User: The target is a bacterial plasmid stabilization protein.

Target sequence: MKRPAYRILYTREAKKNVEKLDPSVRKLIRKAIESLSDNPEKGKPLSYELAGLRSLRTSEYRVIYRIRGRELLVIVVAVGHRREIYKKLNELLGFASRK

Starting minibinder: NEYEREARRTAKLPPRILEAFGKVKDGLAKARKAGDKEATARLEEALEDVTDLFAGWQAAVINLKIAMANPGKSEASAMVKN

Co-folded model of the target and the binder:
């Protein structure tokens, strides 16, 4: 039996995330995202309150997406750089532990 | 004022994500100091897992803001093609 291909759609914020990337990085990230059309479960599923979202790890980036199985859609909701995510976590942790 | 807004956002972040980050960060520092390569590798992967969770949380907050700004519209109406 043939595996169905998924259509890839972006939220407005995800498209903004991708468009601000340097052209070479943008091409790499789009290629990784497009691979989800044939293998939508490639990314790691998230847990807790974030069930239903998945994270695809590609180089130094994280692609957050959701699968709409009945509609054969992959919806990309965010793209972020690993270092910036870590930096933000450190800031929040330091802020929360102040005083 | 920026710090006050950040504090309010921190209070809304599920406490377990931030708690997990702190525990993994502290554990990783200790494992590296002890030269425990196996624990270091496990904690480095745990750090990646927490990073994924935070990125997912940020994405969820953004989607919630979009839904609240567009009452009665489906998630699909806010999407664009590549």
């Amino acid at each position: 039996m043939k595996r169905p291909a998924y259509r890839i759609l972006y939220t407005r914020e995800a498209k903004k995330n991708v468009e601000k990337l340097d052209p070479s990085v943008r091409k790499l990230i789009r290629k990784a995202i497009e691979s989800l059309s044939d293998n939508p479960e490639k990314g790691k599923p998230l847990s807790y309150e974030l069930a239903g979202l998945r994270s695809l790890r590609t180089s130094e980036y994280r692609v957050i997406y959701r699968i709409r199985g009945r509609e054969l859609l992959v919806i990309v909701v965010a793209v972020g750089h690993r270092r910036e995510i870590y930096k933000k976590l450190n800031e929040l942790l330091g802020f929360a532990s102040r005083k | 004022n920026e710090y006050e807004r950040e504090a309010r956002r921190t209070a809304k972040l599920p406490p377990r994500i931030l708690e997990a980050f702190g525990k993994v960060k502290d554990g990783l520092a200790k494992a590296r100091k002890a030269g425990d390569k196996e624990a270091t590798a496990r904690l480095e992967e745990a750090l990646e897992d927490v990073t994924d969770l935070f990125a997912g949380w940020q994405a969820a907050v953004i989607n919630l803001k979009i839904a609240m700004a567009n009452p009665g519209k489906s998630e699909a109406s806010a999407m664009v093609k590549n």

All structures and outcomes here are computed predictions, so real binding may differ.

What does Glu6→His/Lys81→Ile do to the binder?

Reply: Predicted affinity is about unchanged, so the starting design remains the current lead. Glu6, in the binder's first helix, grazes target Leu92 and Phe95, while histidine finds no steady partner. In the tail loop, Ile81 trades a backbone hydrogen bond to target Lys15 for packing against Leu9 and Tyr10.

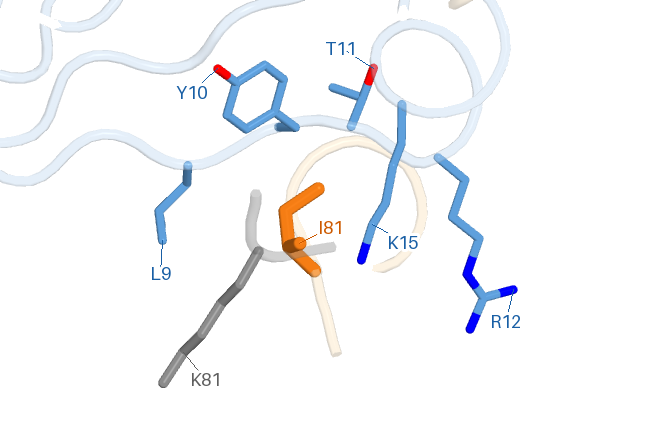
Lys81→Ile near target Leu9, Tyr10 and Lys15, overlaid on the new pose, with the old side chain gray, the new orange and target residues blue. Throughout, dashed lines are the polar contacts of just the one model drawn; the text follows the consensus of the predictions, so the two can differ.

User: What about Asp52→Leu/Lys81→Gln?

Reply: This candidate scores below the current lead and is dropped. Asp52, in the binder's second helix, forms salt bridges with target Arg57 and Arg62 and a hydrogen bond with Ser55. Leucine can do neither, a plausible cause, but the new pose is uncertain and Gln81 may contribute.

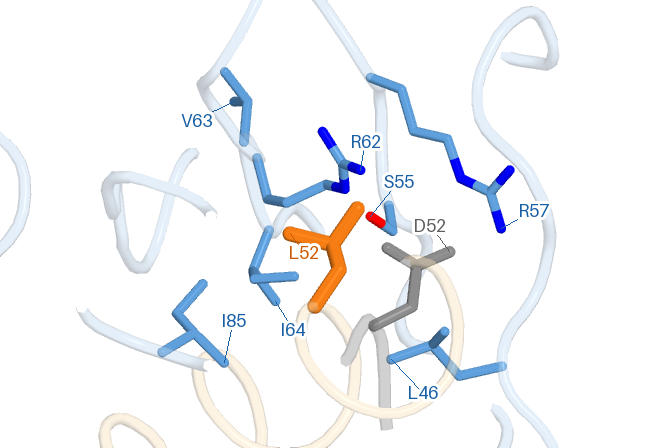
Asp52→Leu laid onto the earlier pose, near target Ser55, Arg57 and Arg62.

User: And Thr51→Phe?

Reply: Predicted affinity increases, making this the current lead. From the second helix, threonine rests on target Ile85, whereas phenylalanine also reaches Arg82, Tyr86 and Leu89. Fuller coverage of this largely hydrophobic patch probably outweighs the lost contact between binder Leu47 and target Tyr86.

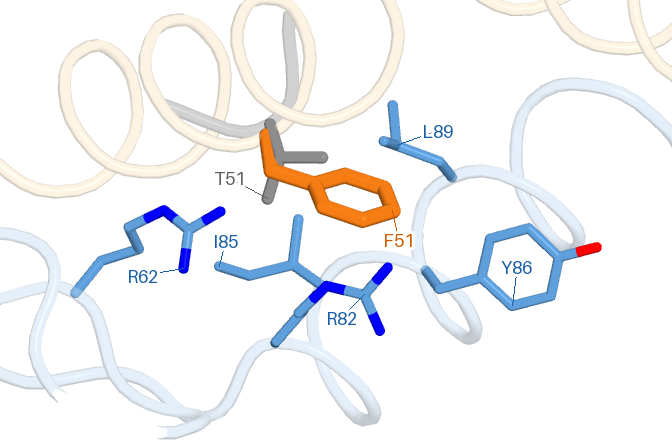
Thr51→Phe beside target Arg82, Ile85, Tyr86 and Leu89.

User: How does Asn82→Gln fare?

Reply: It scores level with the current lead, which stays. The binder's terminal asparagine lies against target Tyr10 and hydrogen-bonds to Arg30. Glutamine holds neither contact, suggesting they matter little.

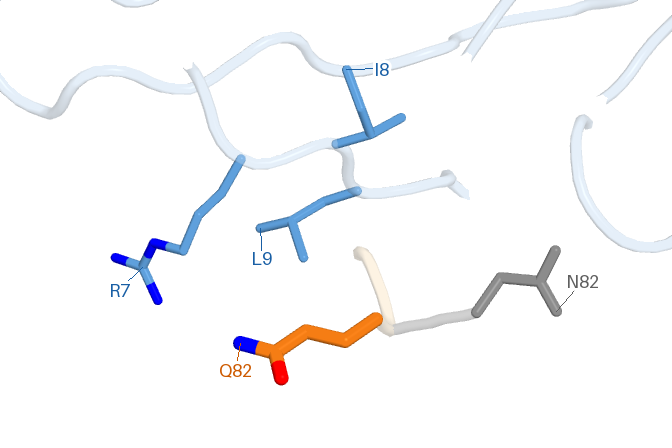
Asn82→Gln overlaid on the new pose, near target Arg7, Ile8 and Leu9.

User: What happens with Asp52→Leu/Ile62→His?

Reply: Predicted affinity decreases sharply, and the pair is discarded. Binder Asp52 loses the charge that suits the target's arginines, and Ile62, which leans on target Glu13, is replaced too. The candidate cannot be placed reliably. Both candidates with Leu52 suffer, which implicates that substitution without isolating it.

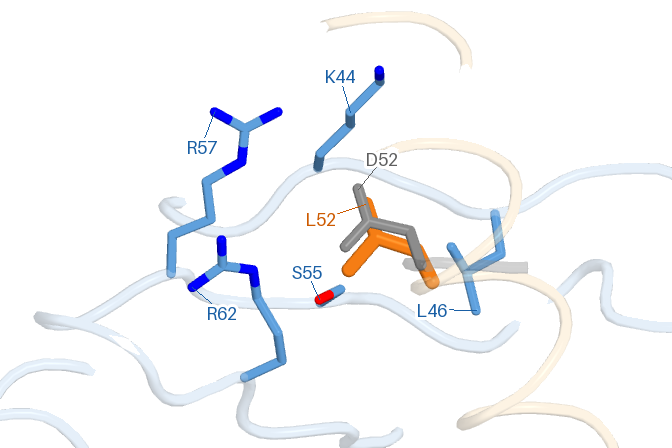
Asp52→Leu with target Lys44, Ser55, Arg57 and Arg62.

User: And Arg9→Glu/Gly56→Ser?

Reply: The pair is predicted to diminish binding and is not kept. Binder Arg9 lies against target Glu49, while glutamate has no stable contact and may be repelled. Ser56, like glycine, only brushes target Leu46, Leu50, Leu53 and Ile64. Binder Leu13 also loses touch with target Leu50. Either substitution could be responsible.

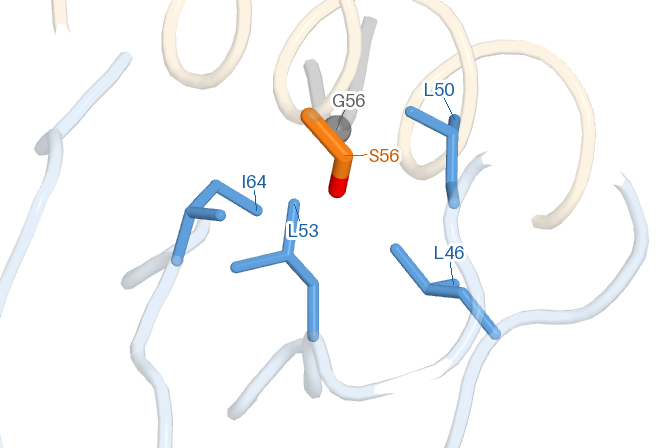
Gly56→Ser facing target Leu46, Leu50, Leu53 and Ile64.

User: What does Phe51→Tyr/Phe54→Tyr do?

Reply: It is predicted to be tolerated, without displacing the current lead. Both rings stay on the target helix, though position 51 loses target Leu89 and position 54 loses Leu92. New contacts from binder Ile62 to target Val77 and binder Val80 to target Tyr10 may compensate.

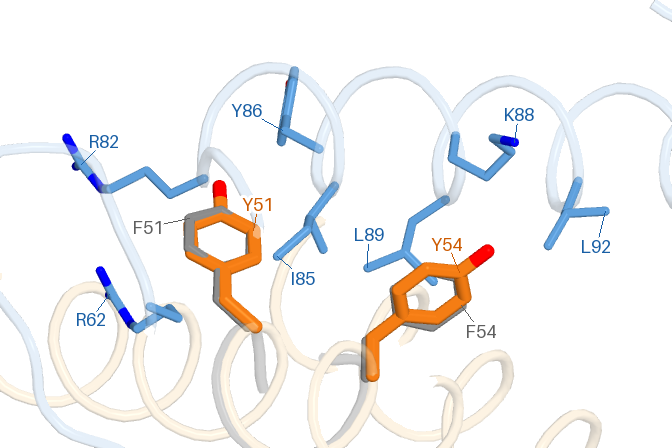
Phe51→Tyr/Phe54→Tyr along target Ile85, Tyr86, Lys88, Leu89 and Leu92.

User: How about Leu13→Lys?

Reply: Predicted affinity holds steady, so leucine stays. On the first helix, it touches target Glu49 and Leu50. Lysine gives up Leu50 for a salt bridge with Glu49, apparently an even exchange.

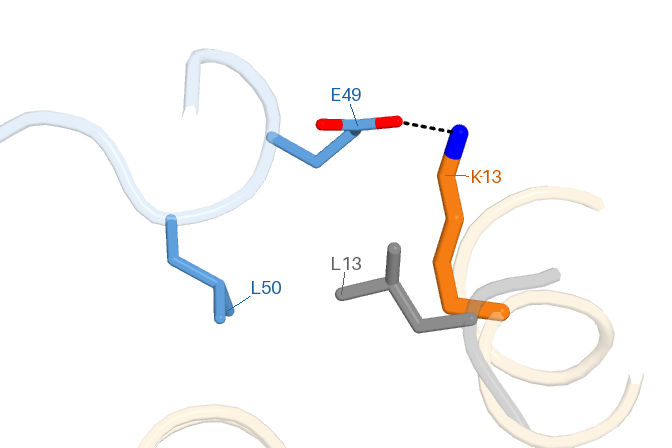
Leu13→Lys beside target Glu49 and Leu50.

User: And Arg16→Lys/Val80→Glu?

Reply: This candidate scores about the same and is not adopted. Lys16 preserves the salt bridge with target Glu49. Glu80 loses valine's backbone hydrogen bond to target Tyr10 and only skims Leu9 and Lys15, while binder Met79 slips off target Leu9. Again, the tail seems forgiving.

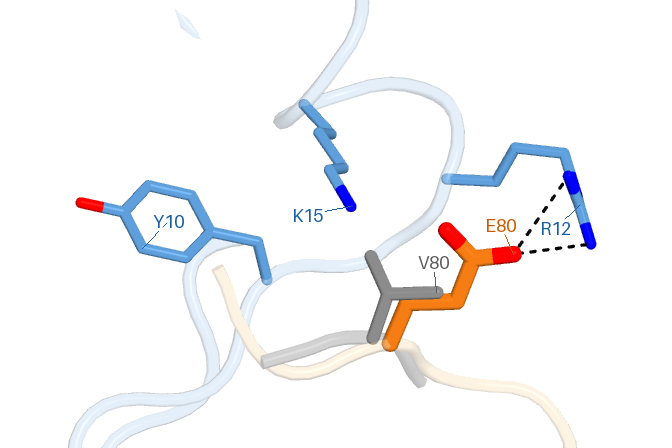
Val80→Glu near target Tyr10, Arg12 and Lys15.

User: What comes of Phe51→Asp?

Reply: It is predicted to be severely damaging, so phenylalanine stays. Aspartate forms a salt bridge with target Arg82 and still touches Ile85, but loses Tyr86 and Leu89. Although binder Leu47 regains target Tyr86, putting a charge against this hydrophobic patch probably costs much more than the new contacts repay.

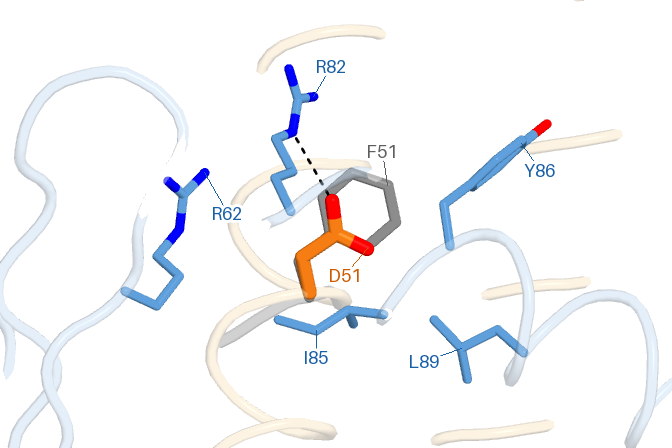
Phe51→Asp among target Arg82, Ile85, Tyr86 and Leu89.

User: What about Phe51→Met/Asn63→Leu?

Reply: The pair is predicted to boost binding greatly and becomes the current lead. Methionine keeps target Arg82, Ile85 and Tyr86 but not Leu89. Farther along the second helix, Asn63 hardly reaches target Arg66 and Val77, whereas leucine settles against Val77, a nonpolar match. Binder Leu47, Ile62 and Val80 also gain contact with target Tyr86, Val77 and Tyr10, respectively. Neither substitution can be credited alone.

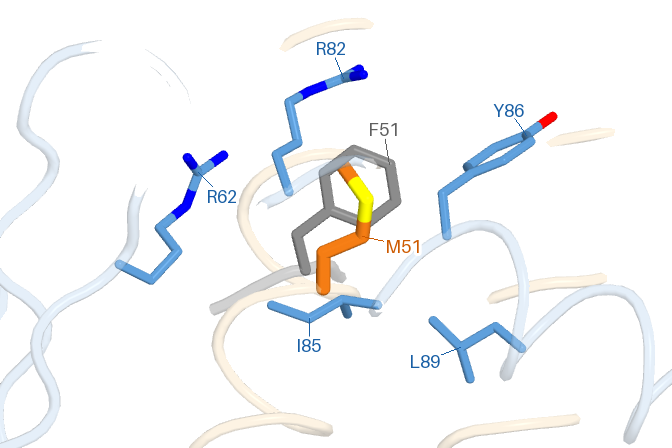
Phe51→Met beside target Arg82, Ile85, Tyr86 and Leu89.

User: And Met51→Leu?

Reply: Predicted affinity is essentially the same, and methionine is retained. Leucine covers the same target residues, Arg82, Ile85 and Tyr86, as might be expected from its similar size and hydrophobicity.

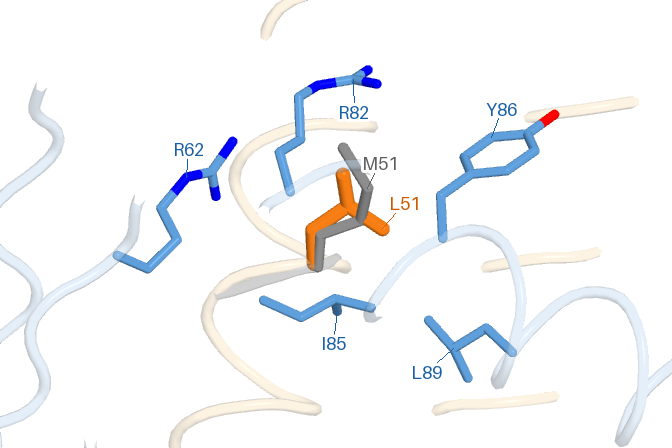
Met51→Leu with target Arg82, Ile85 and Tyr86.

User: How does Trp57→Tyr compare?

Reply: It is predicted to be neutral, leaving the current lead in place. Either ring at this second-helix position only grazes target Leu50, so little seems to be at stake.

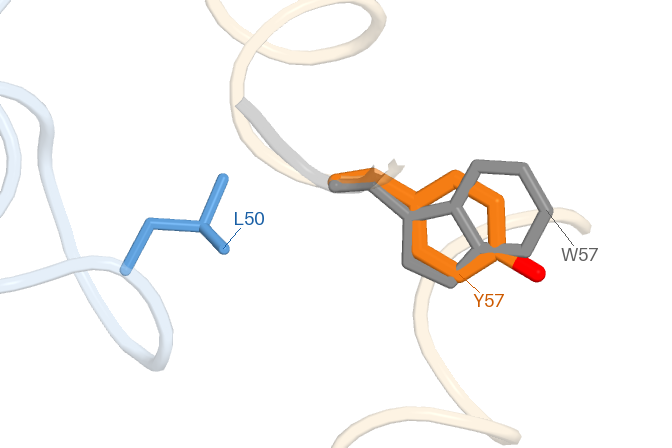
Trp57→Tyr next to target Leu50.

User: What about Met51→Ile?

Reply: It scores on a par with methionine, which stays. Isoleucine also meets target Arg82, Ile85 and Tyr86, suggesting that nonpolar bulk matters more here than exact shape.

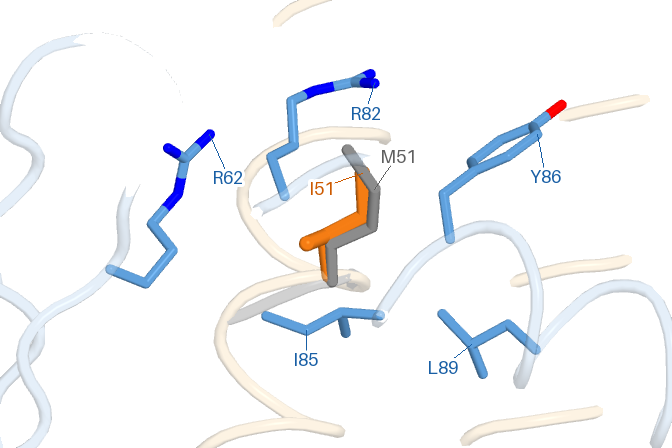
Met51→Ile facing target Arg82, Ile85 and Tyr86.

User: What does Asn82→Gln do in this background?

Reply: It is again predicted to be tolerated and is not carried forward. This time glutamine stays against target Tyr10 and Arg30, losing only the hydrogen bond to Arg30.

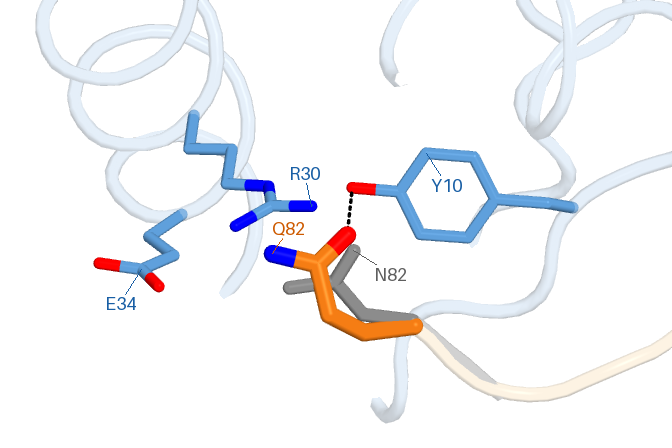
Asn82→Gln near target Tyr10, Arg30 and Glu34.

User: And Pro14→Leu?

Reply: This substitution is predicted to be advantageous and joins the current lead. Proline has no lasting target contact, leucine just brushes target Leu92, and binder Leu18 loses target Leu93, so the contacts do not explain the gain. Replacing proline may steady or reshape the first helix.

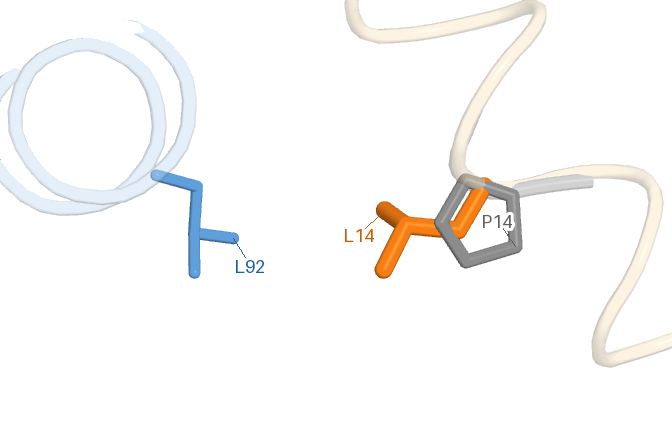
Pro14→Leu beside target Leu92.

User: Which design comes out best, and what does this target want from a binder?

Reply: The best carries Pro14→Leu/Thr51→Met/Asn63→Leu and scores far above the start, with a confidently predicted interface.

Its sequence: NEYEREARRTAKLLPRILEAFGKVKDGLAKARKAGDKEATARLEEALEDVMDLFAGWQAAVILLKIAMANPGKSEASAMVKN

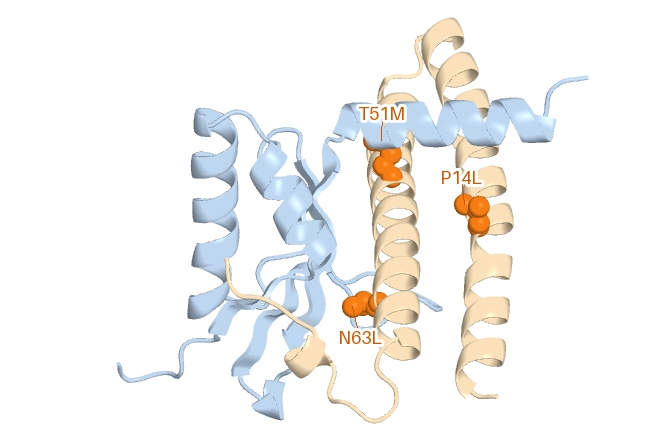
The final complex, with the target pale blue, the binder pale orange and side chains that differ from the start as orange spheres.

The predictions favor a second helix that combines acidic and hydrophobic side chains. Binder Glu48, Asp49 and Asp52 pair with the basic patch of target Lys44, Arg57, Arg62 and Arg82. Binder position 51 suits a sizeable nonpolar residue against target Ile85 and Tyr86, with methionine, leucine and isoleucine comparable. Binder Phe21 and Phe54 cover the same target helix, while binder Ala59, Ile62 and Leu63 gather around target Val77, though Leu63's benefit appears only together with Met51.

On the first helix, the predictions prefer leucine to proline at 14, and the best design keeps positive residues at 9 and 16 near target Glu49. Binder positions 80 to 82 appear permissive. The main things to avoid are aspartate at 51 and, on the evidence of paired substitutions, leucine at 52 or the combination of Glu9 and Ser56.